Designing a minibinder against a putative deoxynucleoside phosphate hydrolase

The target is putative 2'-deoxynucleoside 5'-phosphate N-hydrolase 1 from Lactobacillaceae, or possibly one domain of it.

Target sequence: MKFPMRIYFSGSIRGSEEDVKIYHKLIAALQNYGDVLTEHLGRHLLTAKGQSHFSDKFVHDRDIGWLKSSDLIVADTSIPSLGVGYELAYAEQLQIPAIVLNNPKHKNLSAMIKGSQYFNYHQYHNTSEAIEIINQEVPKYQKQIKR

Starting binder sequence: MSEYNKKFEEKGEKTRKLLEKAIKKGMTVEEFEAYYKKELPDAGEPLGRSFLTVAKQILKEQQ

Predicted complex (target, then binder):
């Protein structure tokens, strides 16, 4: 019996409208390899009025629960985010494989991420490159599923 | 916005409404999965499966 890979996608929710479109395309590419868990999907499950019914504790516990249940973390670090950095540190401590995708349009990615030997780090300059990296790297983790 | 982005938003909204109903009715995760697949003909497509997985986790945590 084959279980689908569970992929946690980490990316800033504070990006521009263009960044959101990029993230949707990355999520679509990841969906070819498994089921994607991400706040970008989860936020569509808020009320129609745009108000969150969920406390900070609930969101934290949900997202960490998704991360802990995942076979692979894929993070876009192009938009600096405390949340993305937190989730990457969490993944390293739990030894969950992590791919980091970074568009260097910002001046510096934190040394705390770039300086780690743990992450499978890749730079990209457009969405097509990021998708190509996903198609190249994600299949390598399908044989490593421990669930 | 692209056609994919429109499908993304539409699927999210539909999933939310079904999840809210499932919570209100006290469905189990298994009942919700069957309900979701019955209500959404394209639930088996990659986007539908991802939204279902997320919604099932939320429902489990509400219980």
């Amino acid at each position: 019996m084959k279980f689908p890979m569970r992929i946690y996608f980490s990316g800033s929710i504070r990006g521009s409208e263009e960044d959101v479109k990029i993230y949707h395309k990355l999520i679509a590419a990841l969906q070819n390899y498994g089921d994607v868990l991400t706040e970008h999907l989860g936020r569509h499950l808020l009320t129609a009025k745009g108000q969150s019914h969920f406390s900070d504790k609930f969101v934290h516990d949900r997202d960490i629960g998704w991360l802990k249940s995942s076979d692979l973390i894929v993070a876009d670090t192009s938009i600096p985010s405390l949340g993305v950095g937190y989730e990457l540190a969490y993944a390293e401590q739990l030894q969950i494989p992590a791919i980091v995708l970074n568009n260097p349009k910002h001046k510096n990615l934190s040394a705390m991420i770039k300086g780690s030997q743990y992450f499978n780090y890749h730079q990209y300059h457009n969405t097509s490159e990021a998708i190509e990296i996903i198609n190249q790297e994600v299949p390598k983790y399908q044989k490593q599923i421990k669930r | 916005m692209s056609e994919y982005n429109k499908k993304f938003e539409e699927k999210g909204e539909k999933t939310r409404k079904l999840l809210e109903k499932a919570i209100k009715k006290g469905m189990t995760v298994e009942e919700f999965e069957a309900y979701y697949k019955k209500e959404l003909p394209d639930a088996g497509e990659p986007l539908g499966r991802s939204f279902l997985t997320v919604a099932k986790q939320i429902l489990k945590e509400q219980q």

None of these binders has been made or tested, and all structures and binding effects are predictions.

Trial 1 applies N5E + S50A + V54A to the binder's first and third helices. The model cannot reliably place the starting design, so the old residues have no assignable contacts. The predicted effect is positive, and this design becomes the incumbent. Glu5 lies against the target's Glu17 despite their like charges, Ala50 grazes the target's Ile27, Gln31, Val36 and Leu41, and Ala54 grazes its Leu37, Gly42, Leu45 and Trp66. No single swap can be credited.

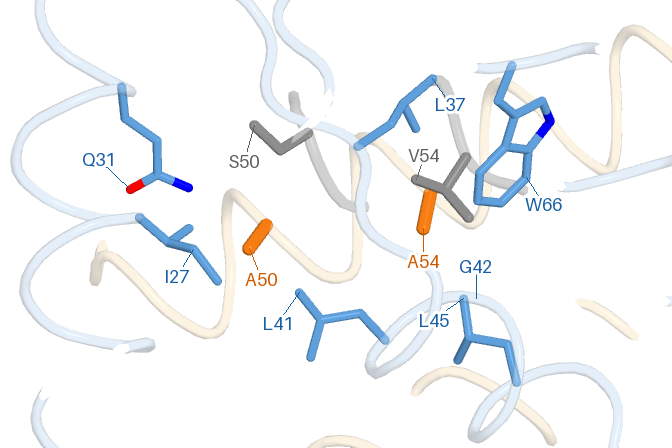
V54A and S50A near the target's Ile27, Gln31, Leu41 and Trp66, with old side chains gray, new ones orange and target residues blue. Each close-up shows one of several predicted models, with close polar atoms joined by dashes; only those that persist from model to model count as bonds in the text.

Trial 2, A50R, replaces the alanine beside the target's Ile27 and Leu41 with a long, charged side chain. The variant is far less likely to bind, by the model, and has no dependable pose. Arginine probably cannot fit this largely hydrophobic spot.

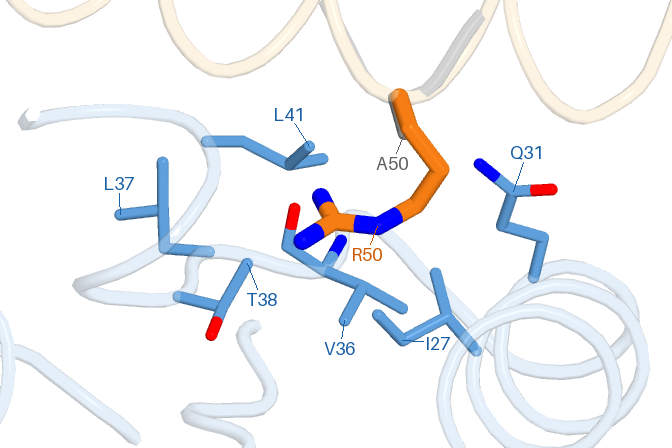
A50R overlaid on the earlier pose, near the target's Ile27, Gln31 and Leu41.

Trial 3 is F8W + E13P + A54I. Phe8 rests against the target's His24, His40, Leu41 and His44, while Glu13 only brushes its His44 and Ala54 its Leu45 and neighbors. The predicted effect is strongly negative, with no convincing placement. Proline could disrupt the first helix, or either larger side chain could crowd the interface.

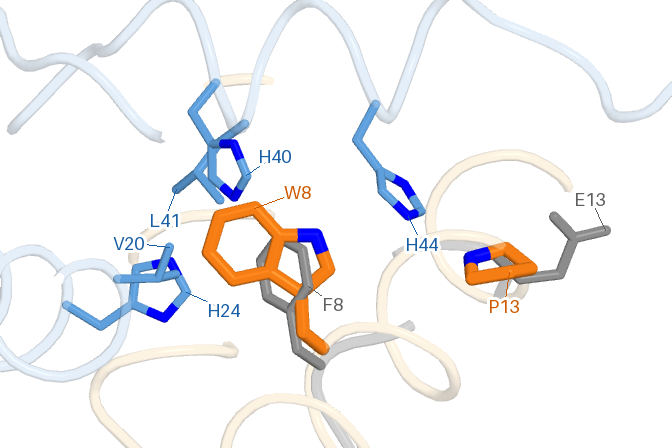
F8W and E13P overlaid on the earlier pose, near the target's His24, His40 and His44.

Trial 4 tries F8Y + P46E + F51M. Alongside Phe8, Phe51 meets the target's Leu41, His44 and Leu45. Pro46 touches the target's Ala28 and hydrogen-bonds through its backbone to the target's Gln31. Binding is predicted to be much weaker, and the pose becomes uncertain. Three contacting residues change together, so the cause is unresolved.

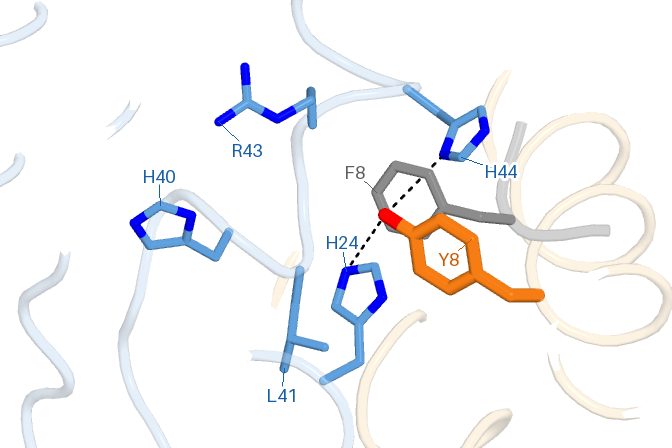
F8Y near the target's His24, His40, Leu41 and His44.

Trial 5 combines E5R + F8L + A54V, changing the acid beside the target's Glu17, the ring among its histidines and the alanine near its Leu45. This design is predicted to bind much more tightly and becomes the incumbent. Arg5 hydrogen-bonds to the backbone of the target's Gly15, and Val54 nestles against its Leu41, Leu45 and Trp66. Leu8 keeps only the target's His24 and His44, and hydrogen bonds to its His44 and Gln31 disappear elsewhere. Relief of charge repulsion and fuller hydrophobic packing may outweigh these losses, though neither is isolated.

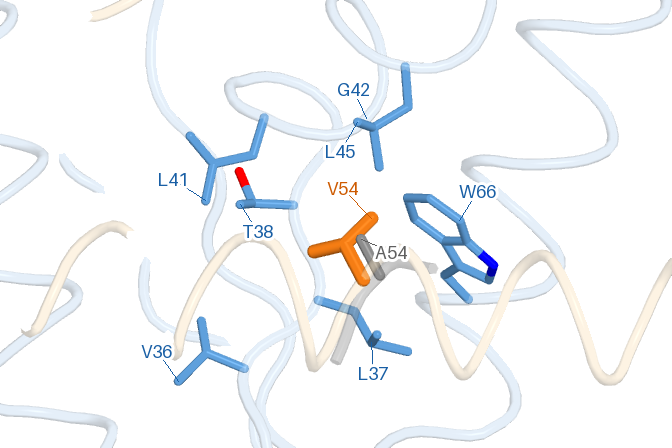
A54V near the target's Leu41, Leu45 and Trp66.

In trial 6, the swaps are Y4H + R16I + F51L. Tyr4 lies along the target's Glu17, Lys21 and His24, hydrogen-bonding to the last. Arg16 and Phe51 both touch the target's Leu45. The model finds binding far less likely and settles on no pose. Each replacement is shorter or smaller, so lost packing is plausible.

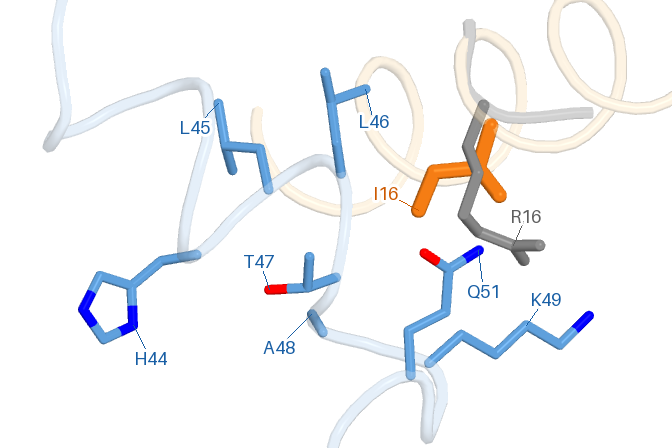
R16I near the target's Leu45, Leu46 and Ala48.

Trial 7, A55V, enlarges a third-helix residue that just reaches the target's Leu45. Predicted binding is essentially unchanged, and the incumbent keeps Ala55. Valine makes the same glancing contact, and new contacts elsewhere bring no clear benefit. This position probably lies at the interface's edge.

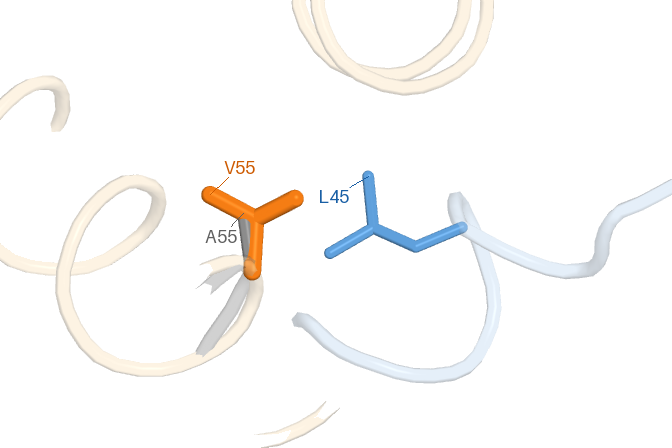
A55V beside the target's Leu45.

Trial 8, R5D, reverses the charge of the residue bonded to the target's Gly15 backbone. The swap is predicted to destabilize the complex severely. The binder shifts, Asp5 hydrogen-bonds to the target's His24, and Ser2 and Tyr4 lose their hydrogen bonds to the target's Glu17 and His24. Aspartate cannot donate arginine's bond and may be repelled by that glutamate, although the longer Glu5 still allowed a pose earlier.

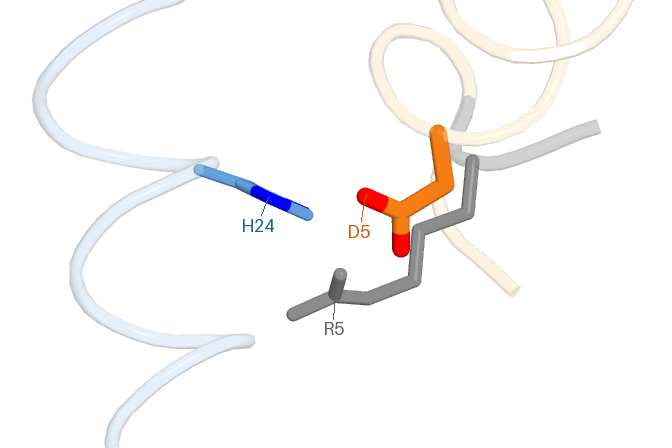
R5D near the target's His24, with the old binder overlaid on the new pose.

Trial 9, L8F, returns phenylalanine to the position where leucine touches the target's His24 and His44. The design is predicted to bind more tightly and becomes the incumbent. The ring also reaches the target's Val20, His40 and Leu41, and Pro46 regains its bond to the target's Gln31. A broad aromatic face seems to fill this site better, suggesting that trial 5 gained despite F8L.

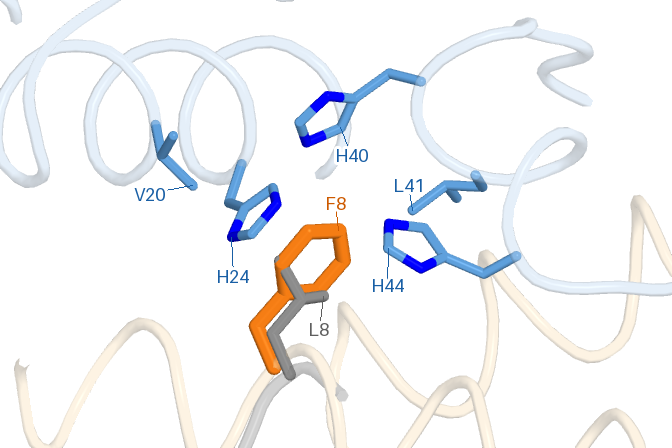
L8F among the target's Val20, His24, His40, Leu41 and His44.

Trial 10 is L19H, at a first-helix leucine resting on the target's Leu46. The predicted effect is sharply negative, leaving no trustworthy pose. Polar histidine is probably a poor partner for leucine, and may also disturb the binder's own packing.

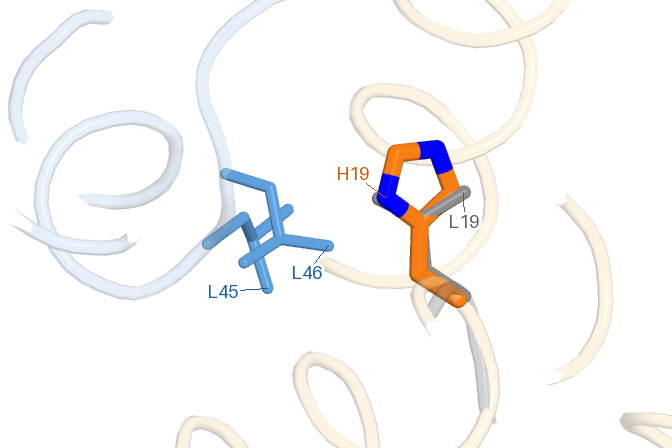
L19H overlaid on the earlier pose, near the target's Leu45 and Leu46.

Trial 11 makes Y4N + R5G + R16E. Tyr4 and Arg5 hydrogen-bond to the target's His24 and Gly15, while Arg16 lies across its Leu45 and Leu46. The variant is much less likely to bind, by the model, which cannot place it reliably. Losing the ring, shortening Arg16 or loosening the helix with glycine could each contribute.

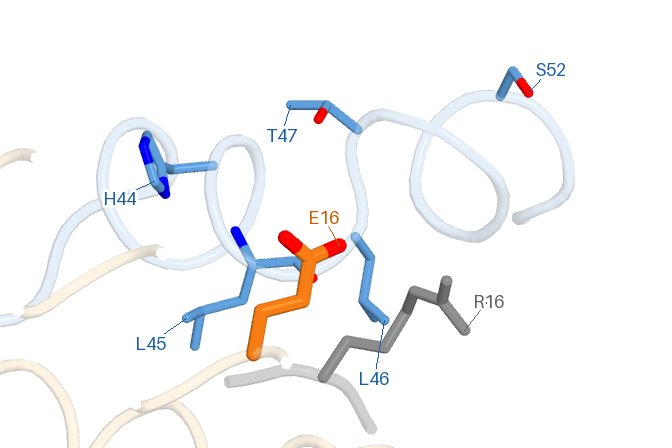
R16E near the target's His44, Leu45 and Leu46.

Trial 12, F51Y, adds a hydroxyl to the ring touching the target's Leu41 and Leu45. The design is predicted to bind more weakly. Tyr51 keeps both partners, but Ser2 and Pro46 lose their hydrogen bonds to the target's Glu17 and Gln31. Accommodating a polar group among leucines may nudge the binder out of place.

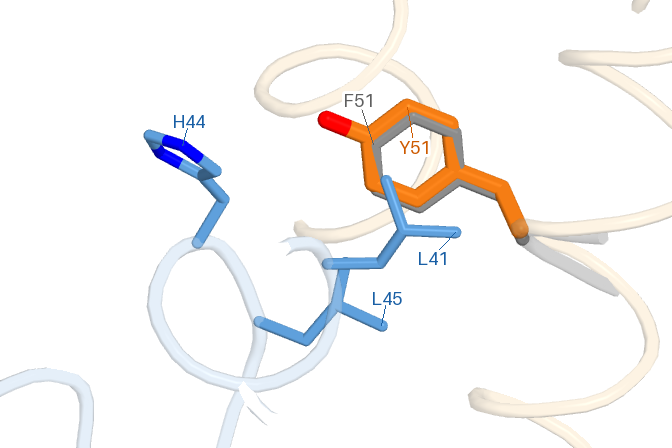
F51Y near the target's Leu41, His44 and Leu45.

Trial 13, A50Q, puts a neutral amide where alanine skims the target's Ile27, Gln31 and Leu41. Predicted binding is far weaker, with no settled pose. Since arginine fared similarly, bulk or polarity seems a likelier obstacle than charge alone.

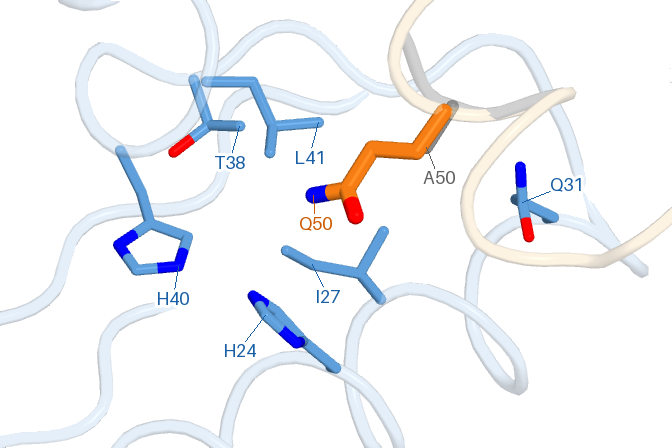
A50Q overlaid on the earlier pose, near the target's Ile27, Gln31 and Leu41.

Trial 14 brings Y4F + L19I + E20T. Tyr4 hydrogen-bonds to the target's His24, while Leu19 contacts the target's Leu46 and Glu20 grazes it. The swaps are predicted to destabilize the complex. Phe4 still touches the target's Val20, Lys21 and His24 but cannot make the hydrogen bond. Ile19 and Thr20 make no lasting target contact, and Arg5 loses its backbone partner. These losses apparently outweigh a new bond from Arg49 to the target's Gln31.

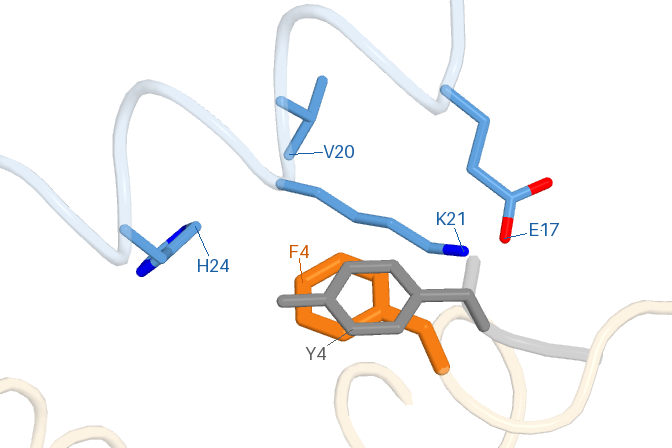
Y4F near the target's Glu17, Val20, Lys21 and His24.

Trial 15 is A50N + Q57I + E61Y, all in the third helix. Ala50 sits by the target's Ile27, Gln57 lies against its Leu37 and Trp66, and Glu61 hydrogen-bonds to that tryptophan. The model judges binding far less likely and offers no firm pose. Asn50 fits the pattern of poorly tolerated larger residues there, but the other swaps could also be responsible.

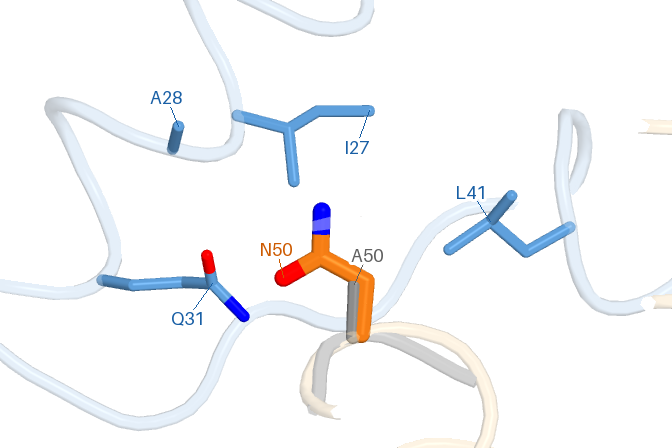
A50N overlaid on the earlier pose, near the target's Ile27, Gln31 and Leu41.

Trial 16 tests S2M + T15I + L47R. Ser2, in the opening loop, hydrogen-bonds to the target's Glu17, while Thr15 touches the target's Leu45 and Leu47 its His24. The predicted effect is strongly negative, and the placement is uncertain. Possible causes include losing serine's hydroxyl and forcing a charge into the interface.

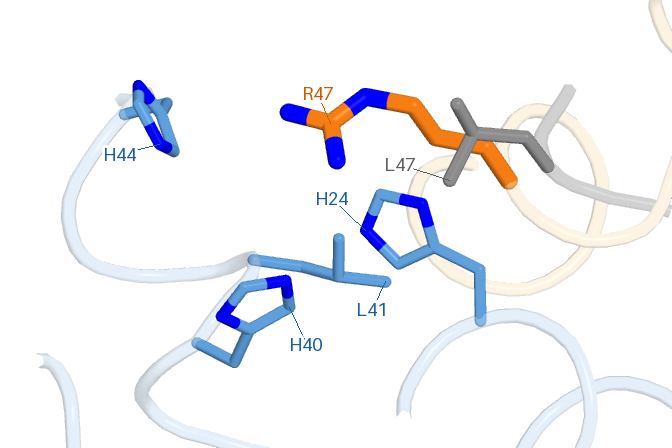
L47R overlaid on the earlier pose, near the target's His24, His40 and Leu41.

Trial 17 introduces L19M + L47I + Q57F. The two leucines touch the target's Leu46 and His24, respectively, and Gln57 meets its Leu37 and Trp66. The variant is predicted to bind far more weakly and lacks a reliable pose. All the replacements are hydrophobic, so shape may be at fault, though no single swap is isolated.

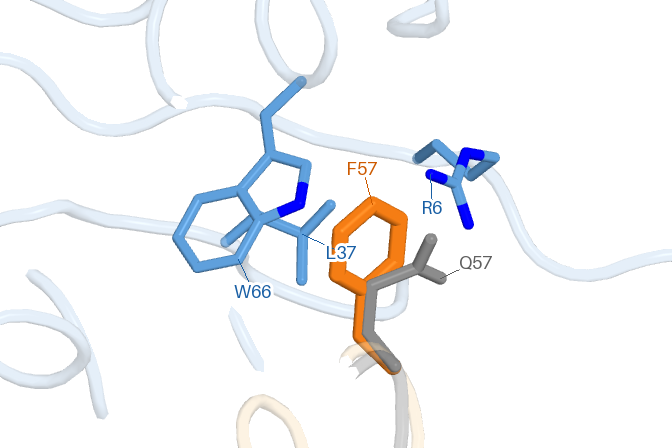
Q57F overlaid on the earlier pose, near the target's Arg6, Leu37 and Trp66.

Trial 18 joins L47I + R49A + F51Y. Leu47 contacts the target's His24, Arg49 brushes its Gln31, and Phe51 rests on its Leu41 and Leu45. The combination is predicted to destabilize the complex greatly. Yet all three positions keep their partners, and Tyr51 adds the target's His44. F51Y alone carried a smaller penalty, and the contacts do not explain the rest.

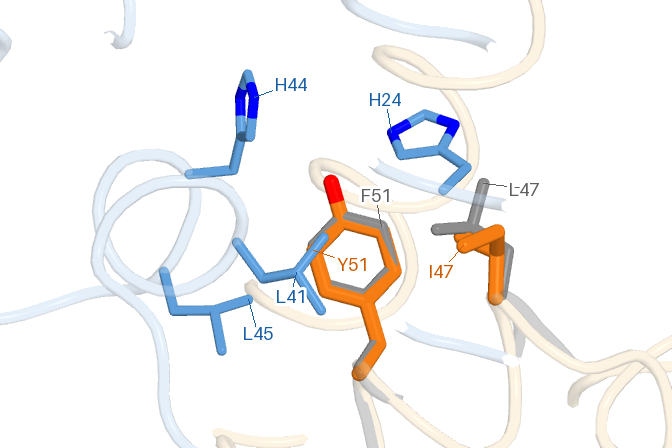
F51Y and L47I near the target's His24, Leu41, His44 and Leu45.

The best design overall comes from trial 9. It differs from the start only by N5R + S50A, yet it has a well-defined modelled interface and is predicted to bind much more tightly.

Final binder sequence: MSEYRKKFEEKGEKTRKLLEKAIKKGMTVEEFEAYYKKELPDAGEPLGRAFLTVAKQILKEQQ

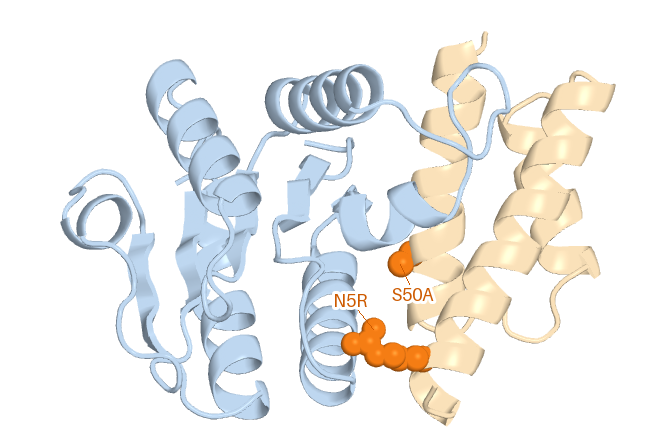
The final complex, with the target pale blue, the binder pale orange and side chains that differ from the start as orange spheres.

The predictions favor a binder that covers the target's hydrophobic Leu41, Leu45 and Leu46 and the neighboring histidines with closely fitted side chains. Single swaps support phenylalanine at binder positions 8 and 51, leucine at 19, tiny alanine at 50 and arginine at 5, where it reaches the target's Gly15 backbone.

With less direct evidence, they favor keeping the binder's Val54 against the target's Leu41 and Trp66, Tyr4 and Leu47 against its His24, and Arg16 across its Leu45 and Leu46. Hydrogen bonds from the binder's Ser2, Pro46 and Glu61 to the target's Glu17, Gln31 and Trp66 complete the modelled interface.

The predictions argue against aspartate at binder position 5, large polar residues at 50, histidine at 19 and an added hydroxyl at 51. Even a swap that preserves its own contacts can weaken predicted binding, so the whole interface needs checking after each change.